# Reading the interface between a minibinder and a DUF1905 protein

We begin with a 65-residue minibinder that lays two helices against its target, a bacterial DUF1905 domain-containing protein.

Here is the starting design: SDAELLAIENQIVKTFREYIAVAKKILAARKAGASKAEISRLEKQFAKLGNQLEILFDKYDKADQ

And here is the target: MKKFKTKLITYDISGAWTFLTLPFSVEKEYGTKAQVKVKGTIDGVSYKSTLLPLGDGKHNLVVKKEIRKKIGKEAGDTVSVTLEKDTTKRVVKVP

Backbone model:
Amino acid sequence: MKKFKTKLITYDISGAWTFLTLPFSVEKEYGTKAQVKVKGTIDGVSYKSTLLPLGDGKHNLVVKKEIRKKIGKEAGDTVSVTLEKDTTKRVVKVP
Amino acid sequence: SDAELLAIENQIVKTFREYIAVAKKILAARKAGASKAEISRLEKQFAKLGNQLEILFDKYDKADQ
Repeated sequence: MKKFKTKLITYDISGAWTFLTLPFSVEKEYGTKAQVKVKGTIDGVSYKSTLLPLGDGKHNLVVKKEIRKKIGKEAGDTVSVTLEKDTTKRVVKVP
Repeated sequence: SDAELLAIENQIVKTFREYIAVAKKILAARKAGASKAEISRLEKQFAKLGNQLEILFDKYDKADQ
């Protein structure tokens, strides 16, 4: 599990999404350059999402409006993030 | 299915890369003093890509259930 603080970012364009950029290499940590399913907390609020590769070795995490409302923060603010691979299989467990 | 989830993920990554590229074009066009009409065309493209991403995320969440 990774713990870090980072700034919420957006483009100064109407309707632009808010994201954060991971401060570490996903390839070095998780062994892939592709998207990675993750889970954790942002300022204590739980999330599940996918890390999106930028093509230069960096990955972004989209921070949805619902989460931003719950934590009372927006682009430019610093958040505390916990993050780990979401290895919860979507494979159905038959009871 | 795993194949369906992978296909949706690939579409999300491709669309996200285009979304970022168009955002950068808008910011560069503003700095270069491009016409309001040209900036408006790019902003419409940006909004379309953002909407496509929302649809893809919803599709992914439903398929992941």

On helix 1, I12, V13 and F16 cover a strand surface around the target's L52 and P53. Further along, I20, A23, I26 and L27 meet the target loop carrying Y11 and I13. Y19 joins L53, E54 and F57 of helix 2 around the target's W17, while D2, D61 and D64 form salt bridges with the target's R90, K64 and K37, respectively.

Every structure and outcome here is a computational prediction, and none is a laboratory measurement. Each trial makes replacements in the best design so far, which I call the reference. Residues are the binder's unless I assign them to the target.

## The end of helix 2 and the face of helix 1

Our first trial combines E54G, Y60F and D64N. This variant's affinity is estimated to be higher than that of the starting design. Y60 only grazes the target's K37, whereas F60, without the hydroxyl, settles on the target's S49 and T50. N64 gives up the salt bridge to target K37. G54 loses most of the contact with target W17, and the backbone of G50 gains a hydrogen bond to that residue, perhaps because glycine makes room. We cannot divide the credit here, and all three replacements go into the new reference.

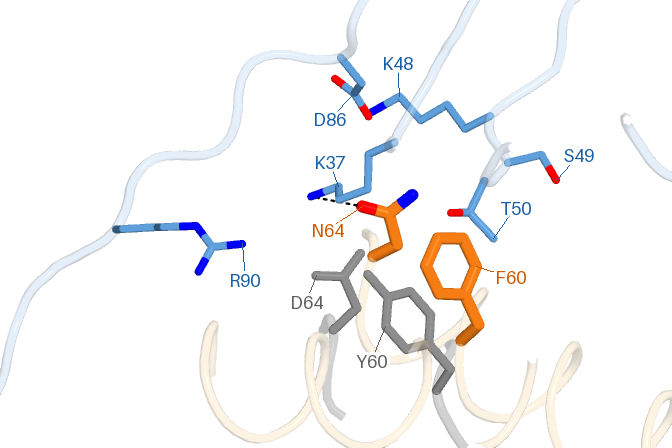
D64N and Y60F near target K37, S49 and T50, with old side chains in gray, new ones in orange and target residues in blue. Throughout, dashed lines are the polar contacts of just the one model drawn; some don't hold up in repeat predictions, and the text doesn't count them.

Next comes I26V, and predicted affinity goes down. Valine still touches the target's I13, but with one carbon fewer it may fit less snugly. Far away, F60 also loses its contacts with the target's S49 and T50. We keep isoleucine.

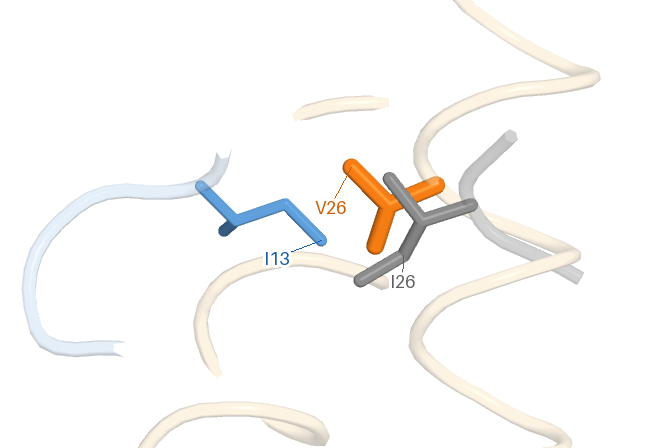
I26V beside the target's I13.

With L5W, N10E and N64G, the design is predicted to rank below the reference as a binder. Tryptophan rests on target K37 just as leucine does. E10, however, loses the hydrogen bond that N10 makes to target Q35, and G64 gives up the asparagine's light contacts. Glycine may also loosen the end of the helix, though no single cause is isolated.

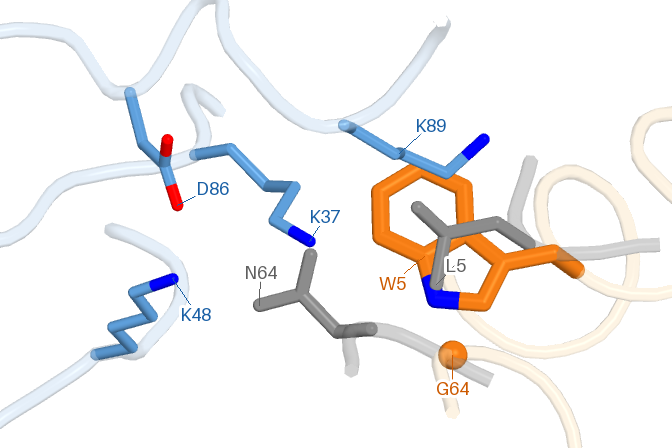
N64G and L5W with the target's K37, K48, D86 and K89.

Modelling E9S, N10S and I12V together places the variant about level with the reference. Both serines hydrogen-bond to target Q35, although S9 no longer reaches target K37, and valine keeps the contact with target L52. The smaller side chains seem to do much the same job as a group. The reference stays as it is.

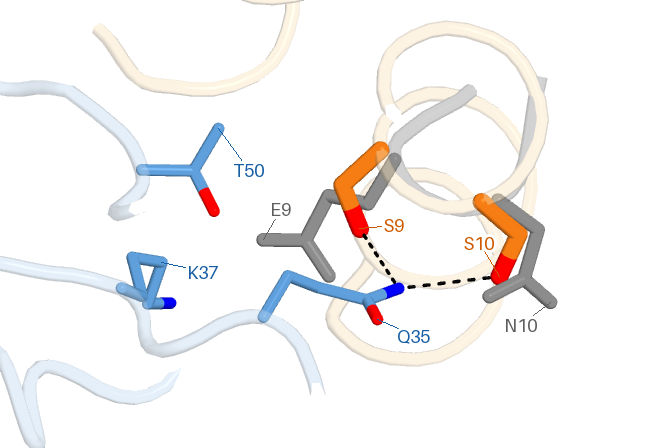
E9S and N10S near the target's Q35, K37 and T50.

## Around the target's Y11, I13 and W17

The prediction marks A23S as probably a far worse binder. Serine lies against target Y11 as alanine does, but it brings a hydroxyl into a largely nonpolar contact, where shedding water may be costly. E9 and F60 also lose packing against the target's strands.

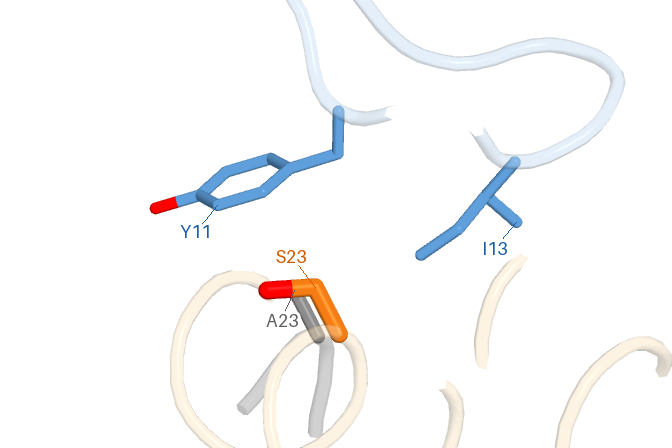
A23S beside the target's Y11 and I13.

Now take N10Y, F46M and G50M, whose combined affinity is estimated to be far lower than the reference's. In the reference, N10 hydrogen-bonds to target Q35, F46 covers target I13 and A16, and the G50 backbone bonds to target W17. The variant cannot be placed reliably, so we have no new contacts to read. Methionine might crowd the close approach at position 50, but that is a guess.

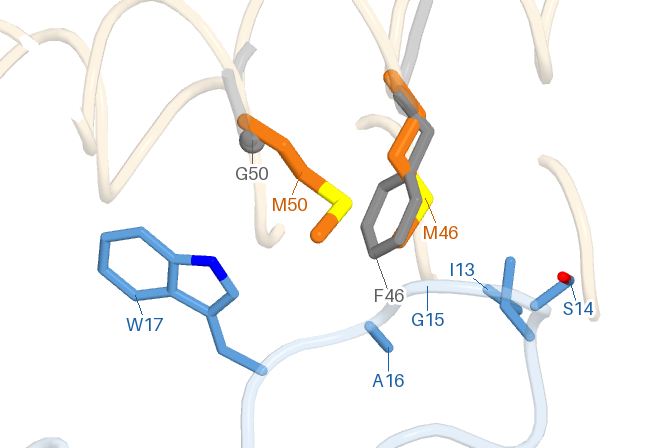
G50M and F46M with the target loop from I13 to W17.

For F46Y alone, predicted affinity falls. The ring still covers target I13 and A16, yet the hydrogen bond from G50 to target W17 disappears. The added hydroxyl may shift how the loop sits against helix 2.

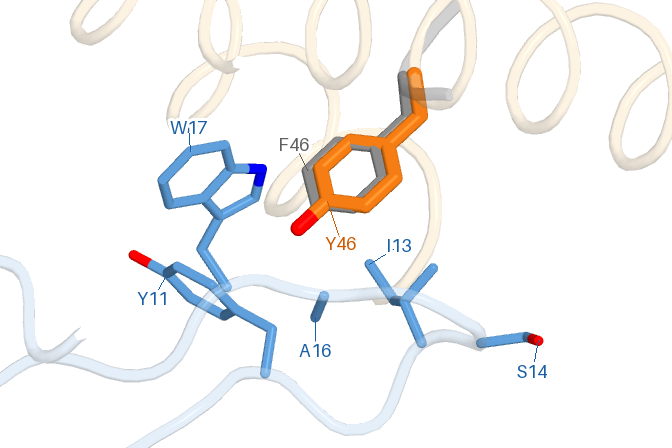
F46Y among the target's Y11, I13, A16 and W17.

## Across the strands and the neighbouring loops

With E9L, F57Y and F60I, the binder is expected to rank below the reference. L9 keeps target Q35 and trades target K37 for T50, while Y57 retains the phenylalanine's partners, target W17, V62 and K64. I60 finds no lasting contact, which suggests that a shorter, branched side chain cannot stand in for the ring on target S49 and T50. The G50 hydrogen bond goes too, and any of the three replacements could contribute.

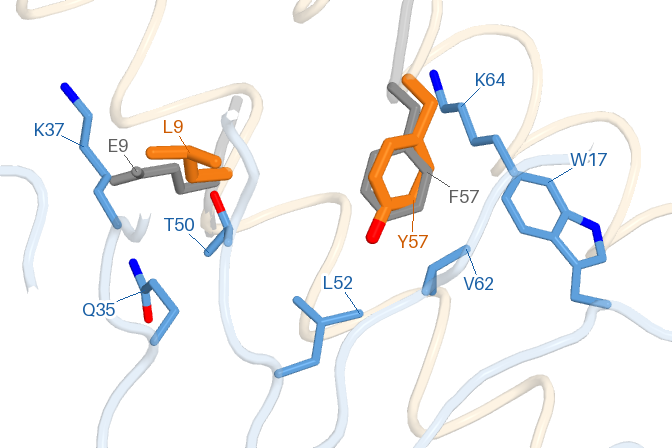
F57Y and E9L with target residues including W17, Q35, T50 and V62.

The calculation places D61K below the reference. Aspartate pairs with the target's K64, whereas lysine holds on to nothing. Putting a positive charge near another positive charge is the likely problem. F57 also comes away from target V62, and G50 loses its bond to target W17.

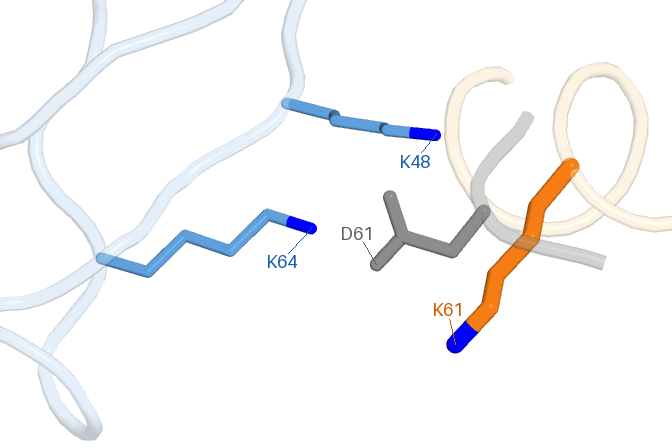
D61K near the target's K48 and K64.

Together, A23M, I26Y and L53Y are predicted to make a much poorer binder. The original residues sit on the target's Y11, I13 and W17, respectively, and the variant has no dependable bound arrangement. Each replacement adds bulk, so overcrowding along this loop is plausible, although we cannot say where.

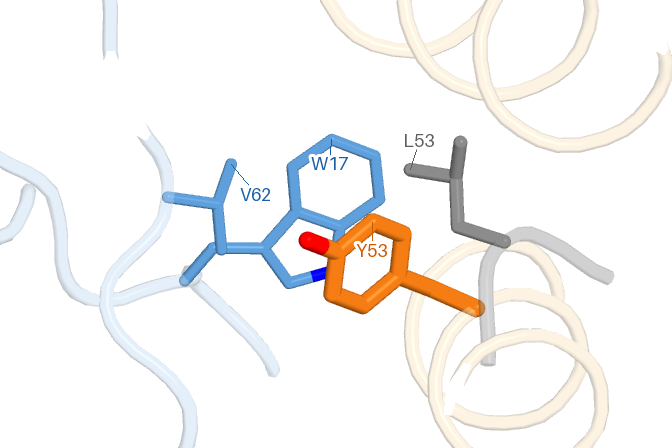
L53Y beside the target's W17 and V62.

The F57W variant's affinity is estimated to be lower than the reference's. The larger ring keeps target V62 and K64 but leaves target W17 for L52. Meanwhile G50 loses its hydrogen bond, and F60 loses target T50. Phenylalanine appears to fit this space with less disturbance to its neighbours.

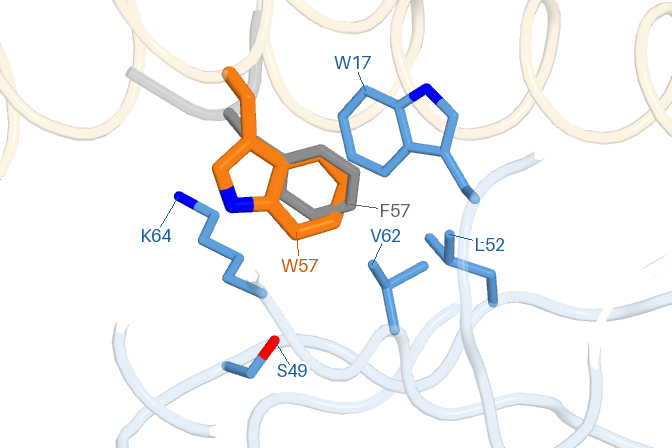
F57W among the target's W17, L52, V62 and K64.

For E9K, F16P and R30K, predicted affinity drops sharply, and no trustworthy pose emerges. In the reference, E9 lies on target Q35 and K37, F16 covers target L52, L54 and N60, and R30 bonds to the backbone of target D12. Proline is a natural suspect, since it removes the ring and interrupts a helix's hydrogen bonding, but this trial does not test it alone.

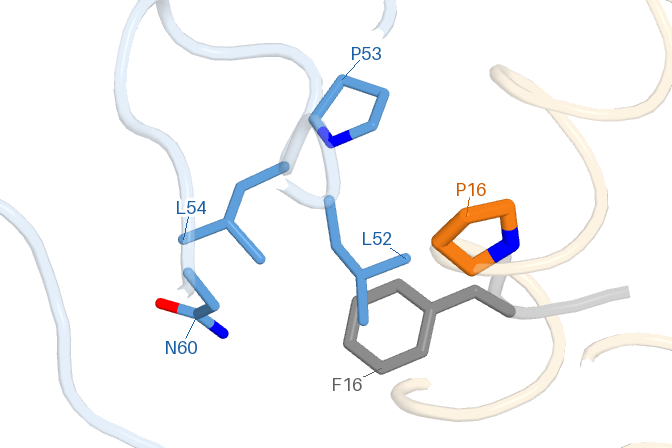
F16P with the target's L52, P53, L54 and N60.

With N64D, which restores the starting residue, the modelled binder ranks below the reference. Asparagine only brushes target K37, K48 and D86, while aspartate forms a salt bridge with target R90. Yet F60 lifts off target S49 and T50. My reading is that an exposed charge pair does not repay the lost packing. This comparison also supports N64 as a useful part of the first trial.

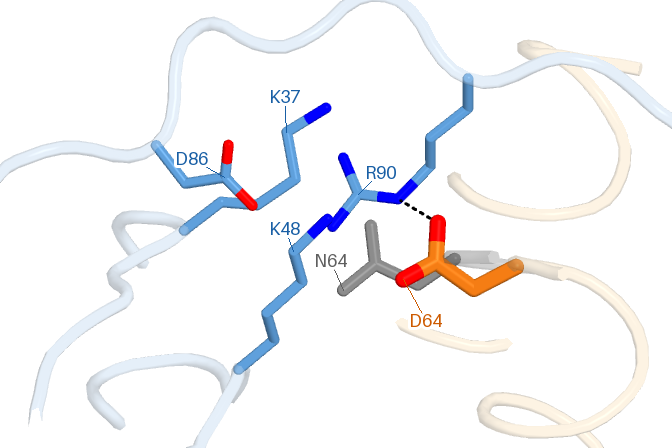
N64D near the target's K37, K48, D86 and R90.

## The side chains and backbone of the target's Y11 loop

Modelling A23M by itself puts it far below the reference. Methionine reaches target I13 as well as Y11, but I20 moves from target Y11 to L54, and F60 loses its strand contacts. With serine and methionine both faring badly, position 23 seems to need a side chain that is both small and nonpolar.

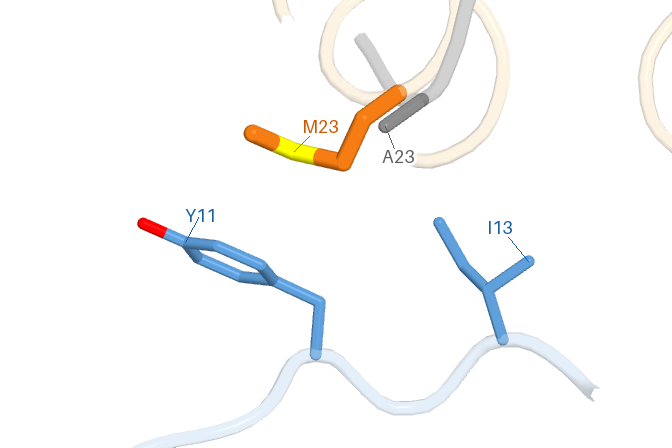
A23M beside the target's Y11 and I13.

The computed verdict on Y19F, R30K and F46L is probably a much weaker binder. The phenylalanine at 19 still touches target W17 but has no hydroxyl to bond to its backbone. K30 loses the arginine's bond to the backbone of target D12, and L46 leaves target I13 and A16, merely skimming target Y11. Several holds on one loop go at once, which may explain the size of the drop.

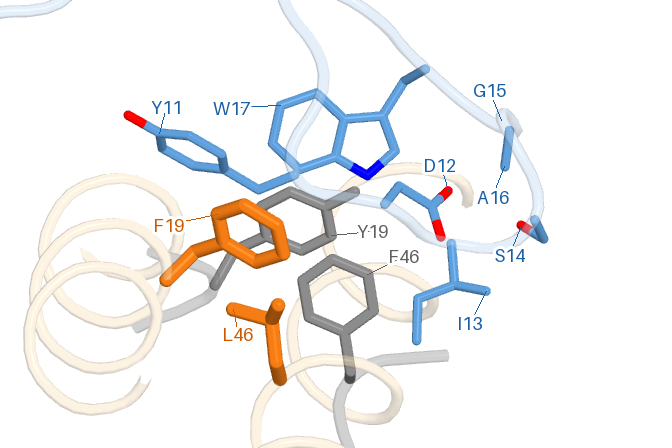
Y19F and F46L along the target loop from Y11 to W17.

## Helix 1, from the target's L52 to its Y11

The V13F variant's estimated affinity is lower than the reference's. Phenylalanine keeps the valine's contacts with target Q35 and P53 and adds target A34 and L52. However, I12 loses target L52, and G50 loses its hydrogen bond. The ring may win its extra contacts by unsettling the wider fit.

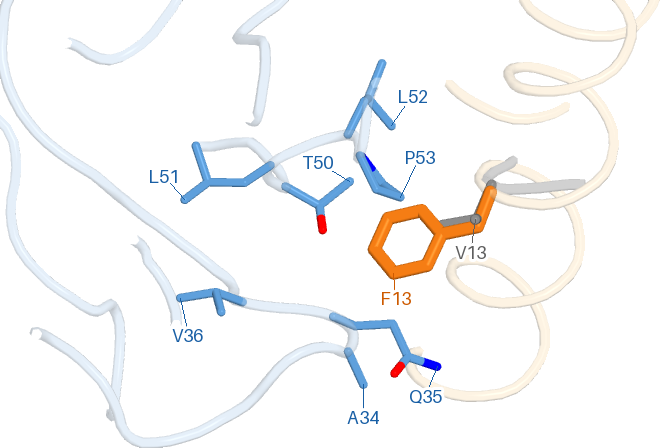
V13F with target residues including A34, Q35, L52 and P53.

For I12L, predicted affinity goes up by a large margin. Isoleucine sits against target L52, while leucine only grazes target T50 and L52, so the local contacts do not explain the gain. Further along the helix, R17 and I20 both gain packing on target L54. Moving the side chain's branch point away from the backbone may let helix 1 settle better, and leucine also generally favors helices. This variant becomes the reference.

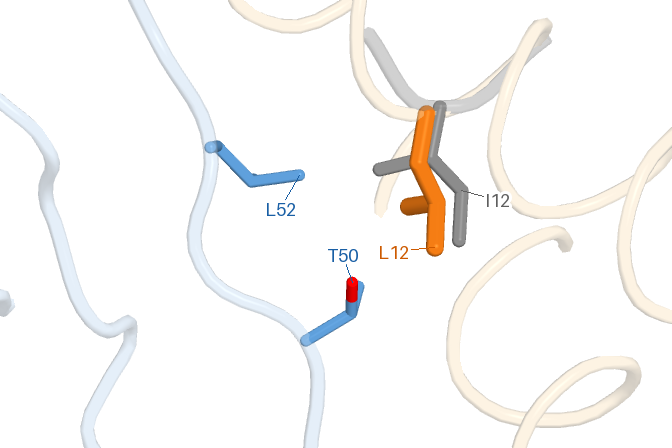
I12L beside the target's T50 and L52.

With E18D, the binder is predicted to rank alongside this reference. Neither glutamate nor aspartate makes a sustained contact with the target, and the charge is unchanged, which probably explains the indifference. We keep E18.

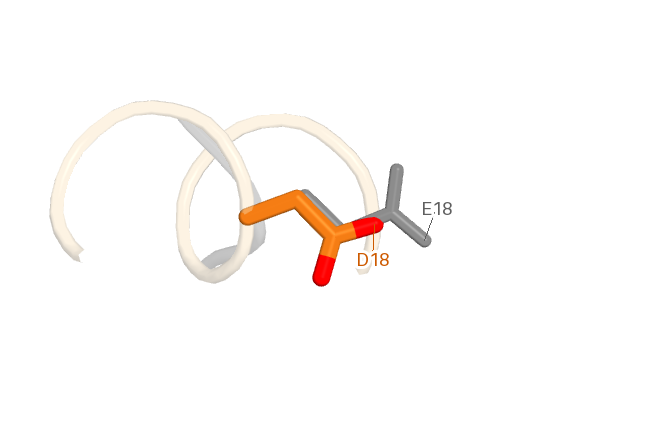
E18D, with no target residue close enough to be drawn.

The calculation places I20V, K24H and G50S roughly level with the reference. V20 keeps target Y11 and L54 but loses target F19. H24 packs against and hydrogen-bonds to target Y11, which lysine hardly reaches. S50 preserves the backbone bond to target W17 and adds bonds to target W17 and the backbone of target G15. Those gains may be offset by lost packing or the cost of taking polar groups out of water. None of these replacements is carried forward.

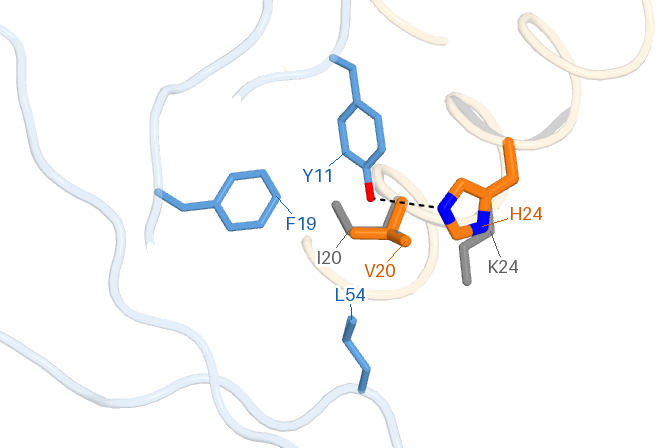
I20V and K24H with the target's Y11, F19 and L54.

## The interface as a whole

The best design overall carries I12L, E54G, Y60F and D64N. It is predicted to bind far better than the start, and its interface is modelled with confidence.

Here is its sequence: SDAELLAIENQLVKTFREYIAVAKKILAARKAGASKAEISRLEKQFAKLGNQLGILFDKFDKANQ

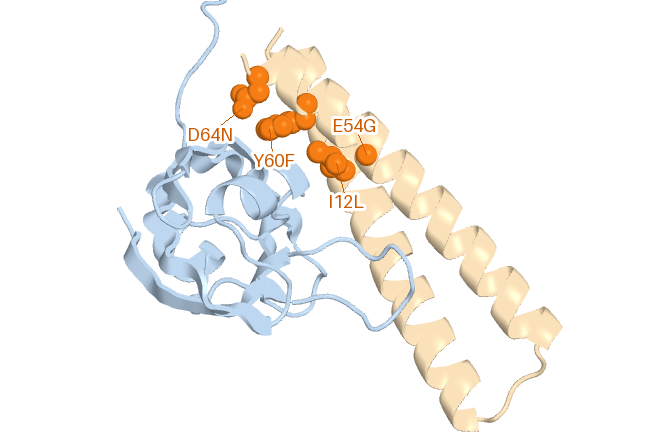
The final complex, with the target in pale blue, the binder in pale orange and side chains that differ from the start as orange spheres.

So what does this target want? Along its loop from Y11 to W17, the predictions favor a close fit, with alanine at binder position 23, isoleucine at 26 and phenylalanine at 46. Hydrogen bonds from Y19, R30 and the G50 backbone accompany that packing, though none of these positions is tested alone. Position 50 seems best kept small, with serine tolerated in one combination.

Over the strands, the predictions favor nonpolar side chains of the appropriate shape: leucine at 12, a compact valine at 13, and phenylalanines at 16, 57 and 60, with the most direct evidence at 12, 13 and 57. At the edge, they favor aspartate at 61, facing the target's K64, and neutral asparagine at binder position 64.

They argue against bulk or polarity at 23, a ring at 13, larger rings at 46 and 57, a positive charge at 61, and probably proline within helix 1. A new contact is best judged by what happens to the rest of the interface, because several replacements here gain one and still lower the predicted affinity.